The target is the sigma 54 modulation protein / S30EA ribosomal protein from Tautonia.

Target sequence: MQLEIRHDRTPLDAKARDHIERRLGFALDRFSRRIDRVTVFLSDQNGPRGGQDLRCRVVVNLPAAEPVVVDATEAGLAPAIDRAAHRARHAVGSLLGRRRSYRPPD

Starting minibinder sequence: MSEEVREIKEETNARLREIAEELYPMMDIAKAMMESGSPKAPAAERLYEFLAGALDRLESSAYEGLDELEEADQ

In silico complex, binder last:
Amino acid sequence: MQLEIRHDRTPLDAKARDHIERRLGFALDRFSRRIDRVTVFLSDQNGPRGGQDLRCRVVVNLPAAEPVVVDATEAGLAPAIDRAAHRARHAVGSLLGRRRSYRPPD
Amino acid sequence: MSEEVREIKEETNARLREIAEELYPMMDIAKAMMESGSPKAPAAERLYEFLAGALDRLESSAYEGLDELEEADQ
């Protein structure tokens, strides 16, 4: 499972990179053999509504299924990452669960 | 969004991250044991999945509750 982080107008220090890697790693680790790449997009939205300025998008590429795309926008980077990772885990789990239901596992 | 809901959301997110950070070292140890080829690897895998599942269930409940509060606040 490869992890790539892309950011737009959001400074990304080593602490933030470590947080993303650990959070996405733990969220998706059980699926890691079925995932080619995870791409995390971070952007500062400077939101017109104020307060919720940070967006995290997670794209999970799987070799045998359509890509999973999830988003979270929060007032801070850490909660945006955390919520997007949580959504990614559920979206991937749901996708792979449907495929498992159509044929028996090993 | 009301001040009350904003405060609860902020506090809940902070607490969730704290809980996750307490669980990660245990999950790291279990994962290392899974990958070592140890006879303990099947049990370590069950522990890892239990911890990951517990965090996931906690997050799901918290996010659902926060979403309900935000919806009611509108």
């Amino acid at each position: 499972m490869q992890l790539e982080i892309r950011h737009d107008r959001t400074p990304l220090d080593a602490k933030a990179r470590d947080h993303i890697e650990r959070r996405l790693g733990f969220a998706l680790d059980r699926f890691s053999r079925r995932i080619d790449r995870v791409t995390v997009f971070l952007s500062d939205q400077n939101g017109p509504r104020g307060g919720q300025d940070l967006r995290c998008r997670v794209v999970v590429n799987l070799p045998a299924a359509e890509p999973v795309v999830v988003d979270a926008t929060e007032a801070g980077l850490a909660p945006a990452i955390d919520r997007a990772a949580h959504r990614a885990r559920h979206a991937v789990g749901s996708l792979l669960g449907r495929r498992r239901s159509y044929r028996p596992p090993d | 969004m009301s001040e009350e809901v904003r405060e609860i959301k902020e506090e809940t997110n902070a607490r969730l991250r704290e809980i996750a950070e307490e669980l990660y070292p245990m999950m790291d140890i279990a994962k290392a044991m899974m990958e070592s080829g140890s006879p303990k690897a099947p049990a370590a895998e069950r522990l890892y999945e239990f911890l990951a599942g517990a965090l996931d269930r906690l997050e799901s409940s918290a996010y659902e509750g926060l979403d309900e509060l935000e919806e009611a606040d509108q």

All structures and outcomes described here are computed by a model, and none has been tested experimentally.

The first mutant changes the binder's N to Q at position 13, R to K at 17 and S to A at 60. In the starting design, the initial template, N13 and R17 of the first helix rest against the target's P79 and its H19 and A78, respectively, while S60 of the second helix hydrogen-bonds to the target's H86 and H90. The mutant ranks far worse, and the model cannot place it reliably. Alanine lacks serine's hydroxyl, which may matter, but the three substitutions cannot be separated.

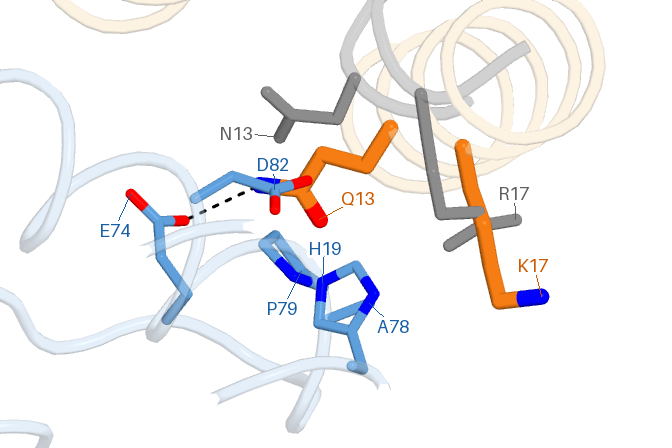
N to Q at position 13 and R to K at 17 near the target's H19, A78 and P79, with old side chains gray, new ones orange and target residues blue. The close-ups each come from a single predicted structure, whose polar contacts are dashed; the text follows the consensus of the predictions, so the two can differ.

The second mutant combines K to F at position 9, D to I at 28, Y to W at 48 and D to N at 67. K9, D28 and D67 form salt bridges with the target's E74, R22 and R83, respectively, and Y48 lies against its F26 and D29, hydrogen-bonding to the latter. The predicted effect is strongly negative, and the binding mode becomes uncertain. Removing so much complementary charge is a plausible cause.

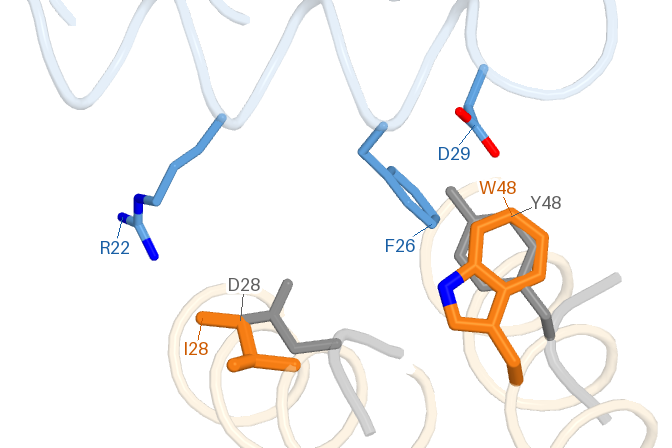
Y to W at position 48 and D to I at 28, with the target's R22, F26 and D29.

Next come P to D at position 25, D to E at 56 and S to N at 60. P25 only grazes the target's R22, whereas D56 pairs with its R89 and, like S60, hydrogen-bonds to its H90. This mutant is far inferior by the score and has no dependable pose. Larger side chains may fit poorly beside the target's histidines.

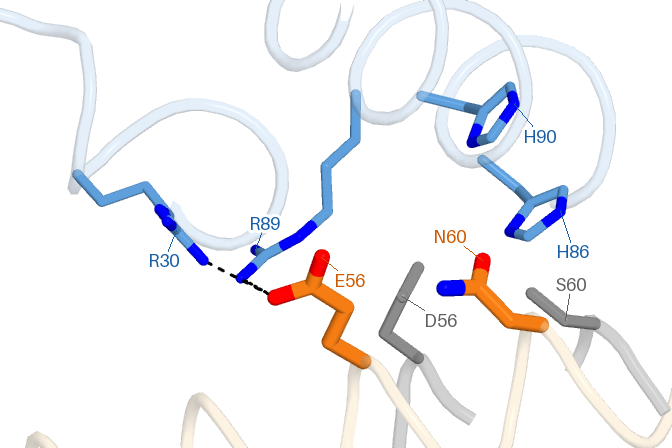
D to E at position 56 and S to N at 60, with the target's H86, R89 and H90.

The fourth mutant carries N to F at position 13, Y to F at 24, Y to I at 48 and Y to H at 63. N13 touches the target's P79, Y24 and Y48 meet its F26, and Y63 lies against its R83 and H86. The set is expected to hurt severely. With the placement unresolved, no particular lost contact can be blamed.

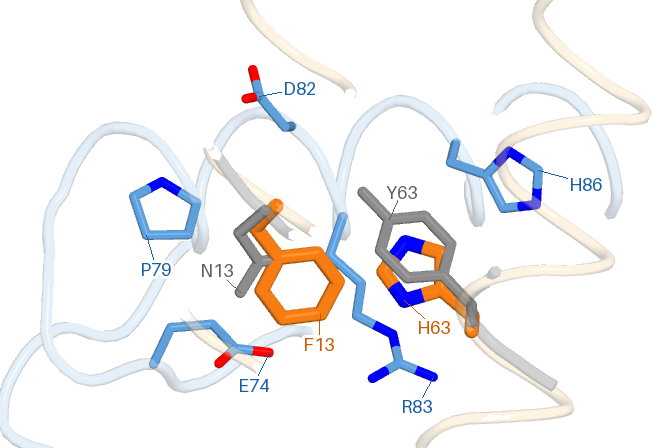
Y to H at position 63 and N to F at 13, overlaid on the template's pose near the target's P79, R83 and H86.

A to R at position 20 replaces a first-helix residue that has no consistent contact with the target. The mutant ranks better and becomes the template. R20 forms a salt bridge with the target's D82 and packs against both D82 and R23. The added reach and charge pairing apparently outweigh the like charge of R23.

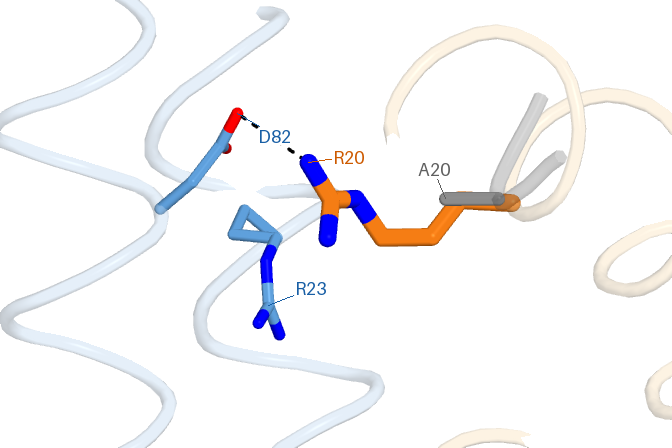
A to R at position 20, with the target's R23 and D82.

Y to E at position 63 exchanges the ring lying against the target's R83 and H86 for a carboxylate. The substitution is predicted to be very harmful, leaving no credible arrangement of the complex. Although glutamate could in principle pair with arginine, the site seems to need tyrosine's broad aromatic face.

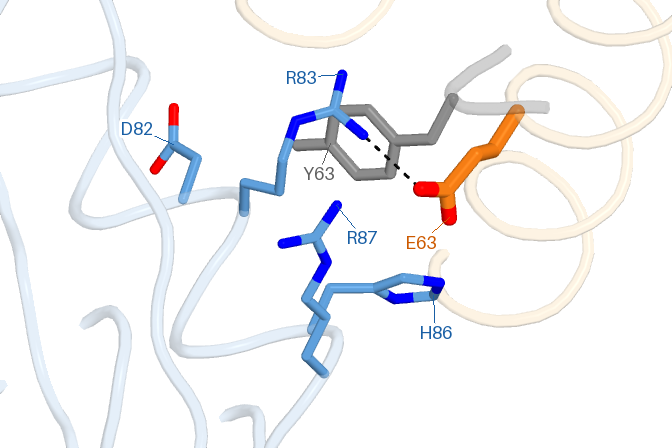
Y to E at position 63, with the target's D82, R83, H86 and R87.

The seventh mutant has E to I at position 21, Y to F at 48 and Y to N at 63. E21 makes no regular contact, Y48 hydrogen-bonds to the target's D29, and Y63 covers its R83 and H86. The result ranks much worse. I21 stays clear of the target, F48 packs against F26 and D29 without the hydrogen bond, and N63 reaches only R83. The binder's D56 gains packing on R89, which probably cannot offset what the tyrosines supplied.

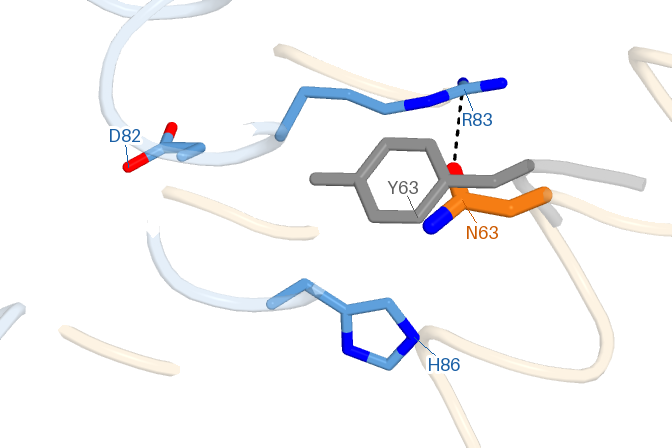
Y to N at position 63, with the target's D82, R83 and H86.

D to E at position 56 lengthens the side chain that bridges to the target's R89 and both touches and hydrogen-bonds to its H90. The predicted effect is negative. E56 keeps the salt bridge but loses H90, suggesting that aspartate's shorter reach lets it serve both partners.

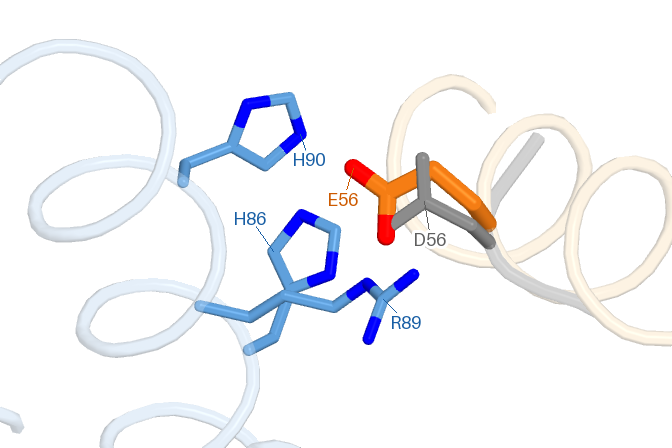
D to E at position 56, with the target's H86, R89 and H90.

S to Y at position 60 alters the residue hydrogen-bonded to the target's H86 and H90. By the score, the mutant is inferior. Y60 leans on H86 but makes neither hydrogen bond, so a hydroxyl held close to the backbone appears more useful here than bulk.

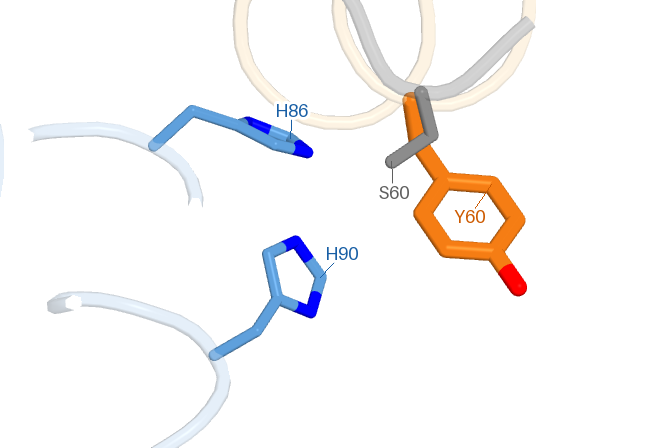
S to Y at position 60, with the target's H86 and H90.

The tenth mutant brings together E to I at position 21, Y to F at 24, E to K at 59 and Y to L at 63. E21 is free of steady contacts, Y24 touches the target's R22 and F26, E59 pairs with its R23 and hydrogen-bonds to its H86, and Y63 meets its R83 and H86. The mutant ranks far below the template and cannot be docked with confidence. A lysine facing R23 and the missing ring at 63 are both likely liabilities.

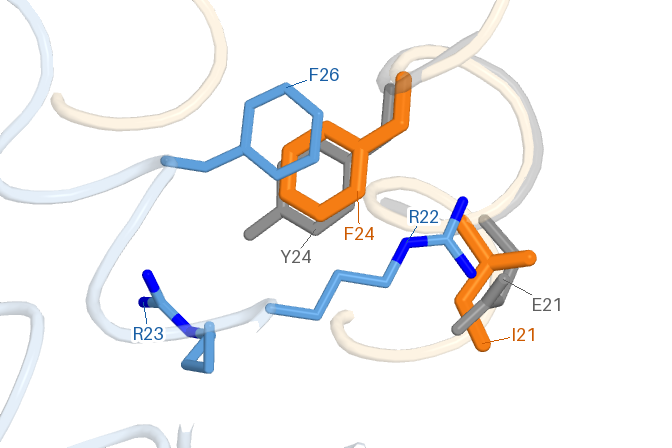
Y to F at position 24 and E to I at 21, superposed on the template's pose beside the target's R22, R23 and F26.

D to T at position 56 removes the charge from the binder's link to the target's R89 and H90. This is expected to hurt. T56 touches and hydrogen-bonds to R89, but the salt bridge and H90 contacts disappear, and the binder's N13 leaves P79. Together with the glutamate result, this implies that contact with R89 alone is insufficient.

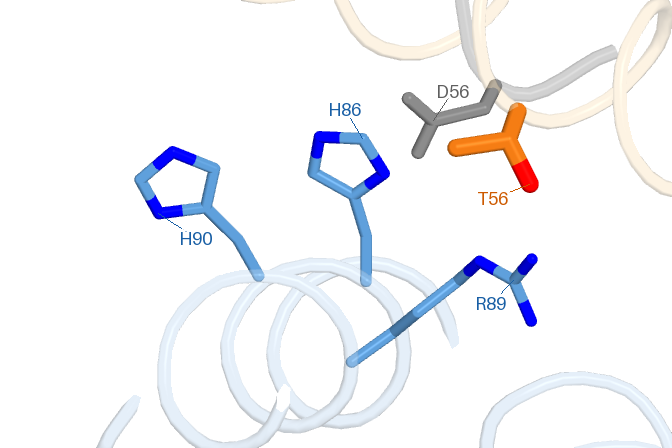
D to T at position 56, with the target's H86, R89 and H90.

The twelfth mutant contains R to A at position 17, D to E at 28 and E to D at 49. In the template, R17 merely brushes the target's A78, P79 and D82, D28 skims its F26, and E49 has no lasting partner. The mutant is superior by the score, and all three substitutions are carried forward. A17 makes no steady contact, E28 reaches the target's R22 and F26, and D49 pairs with its R30. The new salt bridges may explain the gain, though no substitution is tested alone.

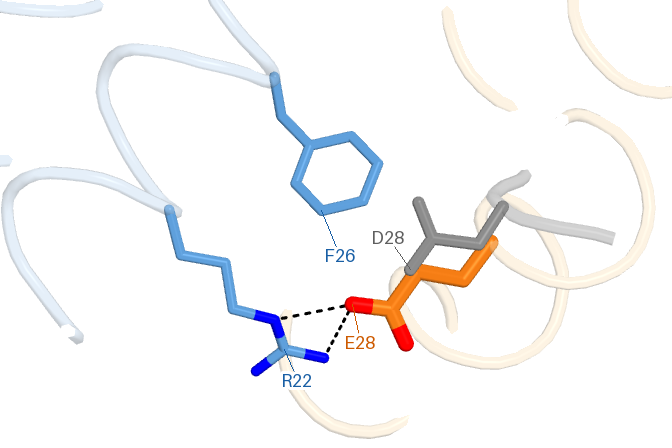
D to E at position 28, with the target's R22 and F26.

P to N at position 25, E to Q at 59 and Y to A at 63 follow. P25 is at the edge of the target's R22, E59 engages its R23 and H86, and Y63 rests on its R83 and H86. The predicted effect is sharply negative, with no trustworthy pose. Losing both a charge and a ring around H86 could account for this.

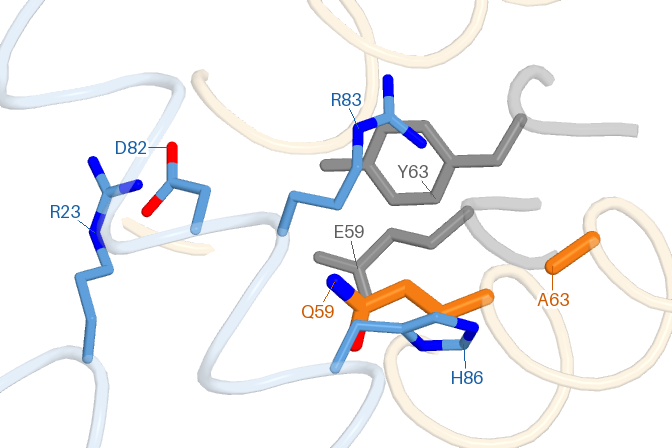
E to Q at position 59 and Y to A at 63, with the target's R23, R83 and H86.

The fourteenth mutant introduces A to L at position 30, E to K at 35, A to D at 52 and E to D at 59. Of the old residues, only E59 consistently meets the target, at R23 and H86. The combination is predicted to be helpful and becomes the template. L30 and K35 remain off the interface, D52 forms a salt bridge with the target's R89, and D56 gains packing there. D59 retains the R23 bridge and H86 packing but not the hydrogen bond. Meanwhile, the binder's R20 loses D82 and its E28 loses R22. Stronger engagement of R89 may outweigh these losses, but the credit belongs to the set.

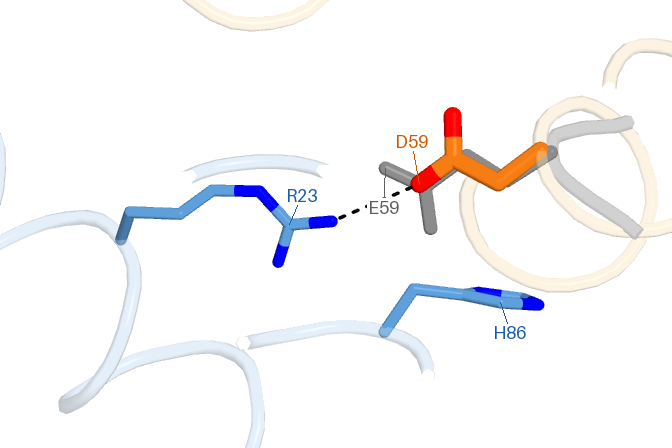
E to D at position 59, with the target's R23 and H86.

The next mutant has M to Q at position 27, K to A at 31, D to P at 56 and D to E at 59. M27 touches the target's F26, K31 pairs with its D29, D56 holds its R89 and H90, and D59 meets its R23 and H86. It ranks worse. Q27 still touches F26, but A31 and the binder's Y48 lose their polar links to D29, and P56 scarcely reaches H86 and R89. E59 regains the H86 hydrogen bond, while the binder's R20 recovers D82 and its Y24 hydrogen-bonds to R23. The losses seem to dominate, and proline may also distort the helix.

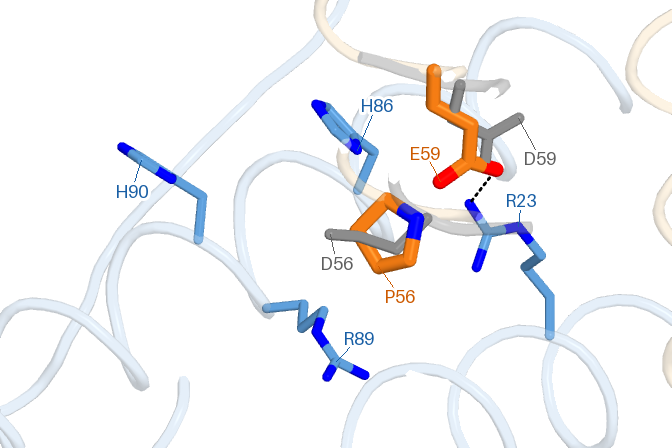
D to P at position 56 and D to E at 59, with the target's R23, H86, R89 and H90.

D to F at position 52 replaces an acid paired with the target's R89. The substitution is predicted to be harmful. F52 packs against the target's F26, R30 and R89, but among these arginines a negative charge appears to be worth more than a ring.

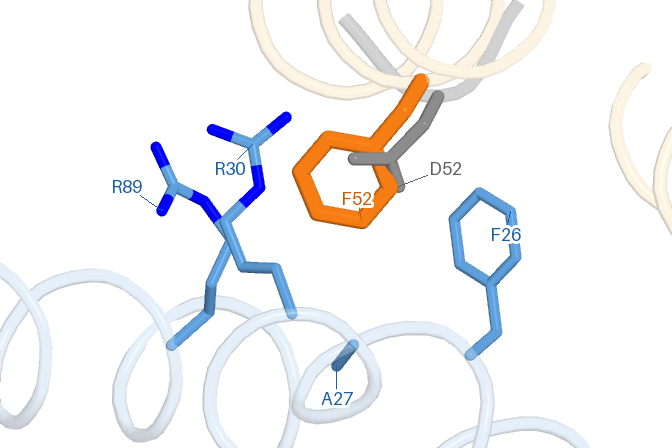
D to F at position 52, with the target's F26, R30 and R89.

Another mutant combines N to Q at position 13, R to A at 20, E to K at 21 and Y to M at 63. N13 touches the target's P79, R20 lies against its R23, E21 now pairs with its R22, and Y63 sits on its R83 and H86. This mutant is greatly inferior by the score, and its position on the target is undetermined. Charge reversal beside R22 may contribute, and every mutant lacking Y63 has fared similarly.

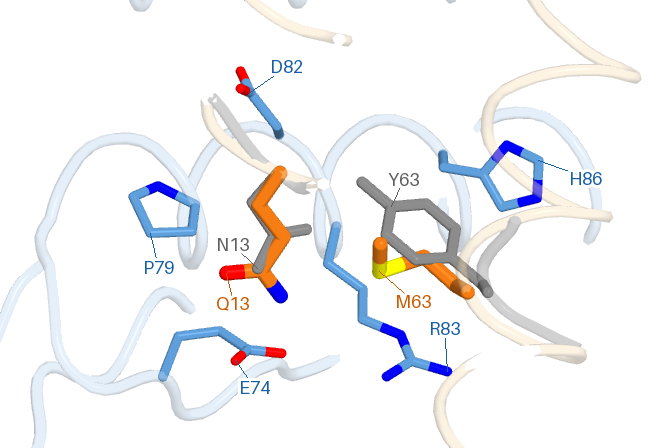
Y to M at position 63 and N to Q at 13, laid over the template's pose near the target's P79, R83 and H86.

The best design is therefore the fourteenth mutant, which ranks far better than the start and has a confidently predicted interface. It carries A17, R20, E28, L30, K35, D49, D52 and D59.

Final sequence: MSEEVREIKEETNARLAEIREELYPMMEILKAMMKSGSPKAPAAERLYDFLDGALDRLDSSAYEGLDELEEADQ

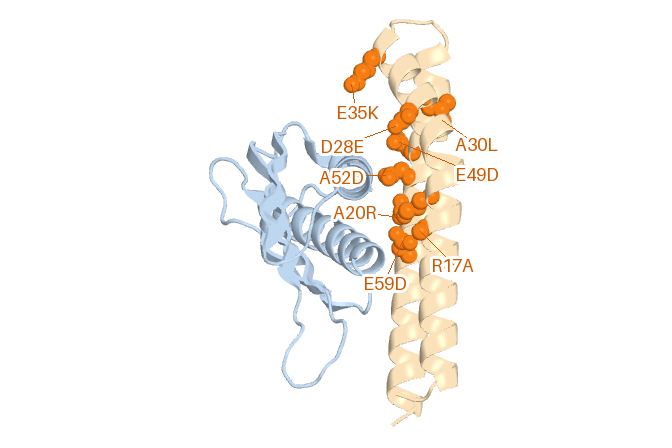
The final complex, with the target pale blue, the binder pale orange and side chains that differ from the start as orange spheres.

Against this arginine-rich surface, the predictions favor a second helix with well-placed acids and an aromatic anchor. Single substitutions support tyrosine at binder position 63 against the target's R83 and H86, a short acid at 56 for R89 and H90, a small hydroxyl at 60 for H86, and aspartate over phenylalanine at 52 for R89. On the first helix, arginine is preferred to alanine at 20, beside the target's R23.

Other preferences rest on combined substitutions and modelled contacts, and are less certain. Binder acids at 21, 59 and 67 meet the target's R22, R23 and R83, and lysines at 9 and 31 meet its E74 and D29. The binder's Y24, M27 and E28 cover the target's F26, its Y48 hydrogen-bonds to D29, and its N13 rests on P79. The predictions argue against replacing Y63, lengthening or neutralizing D56, enlarging S60, or trading the acids that face target arginines for hydrophobic or positive side chains.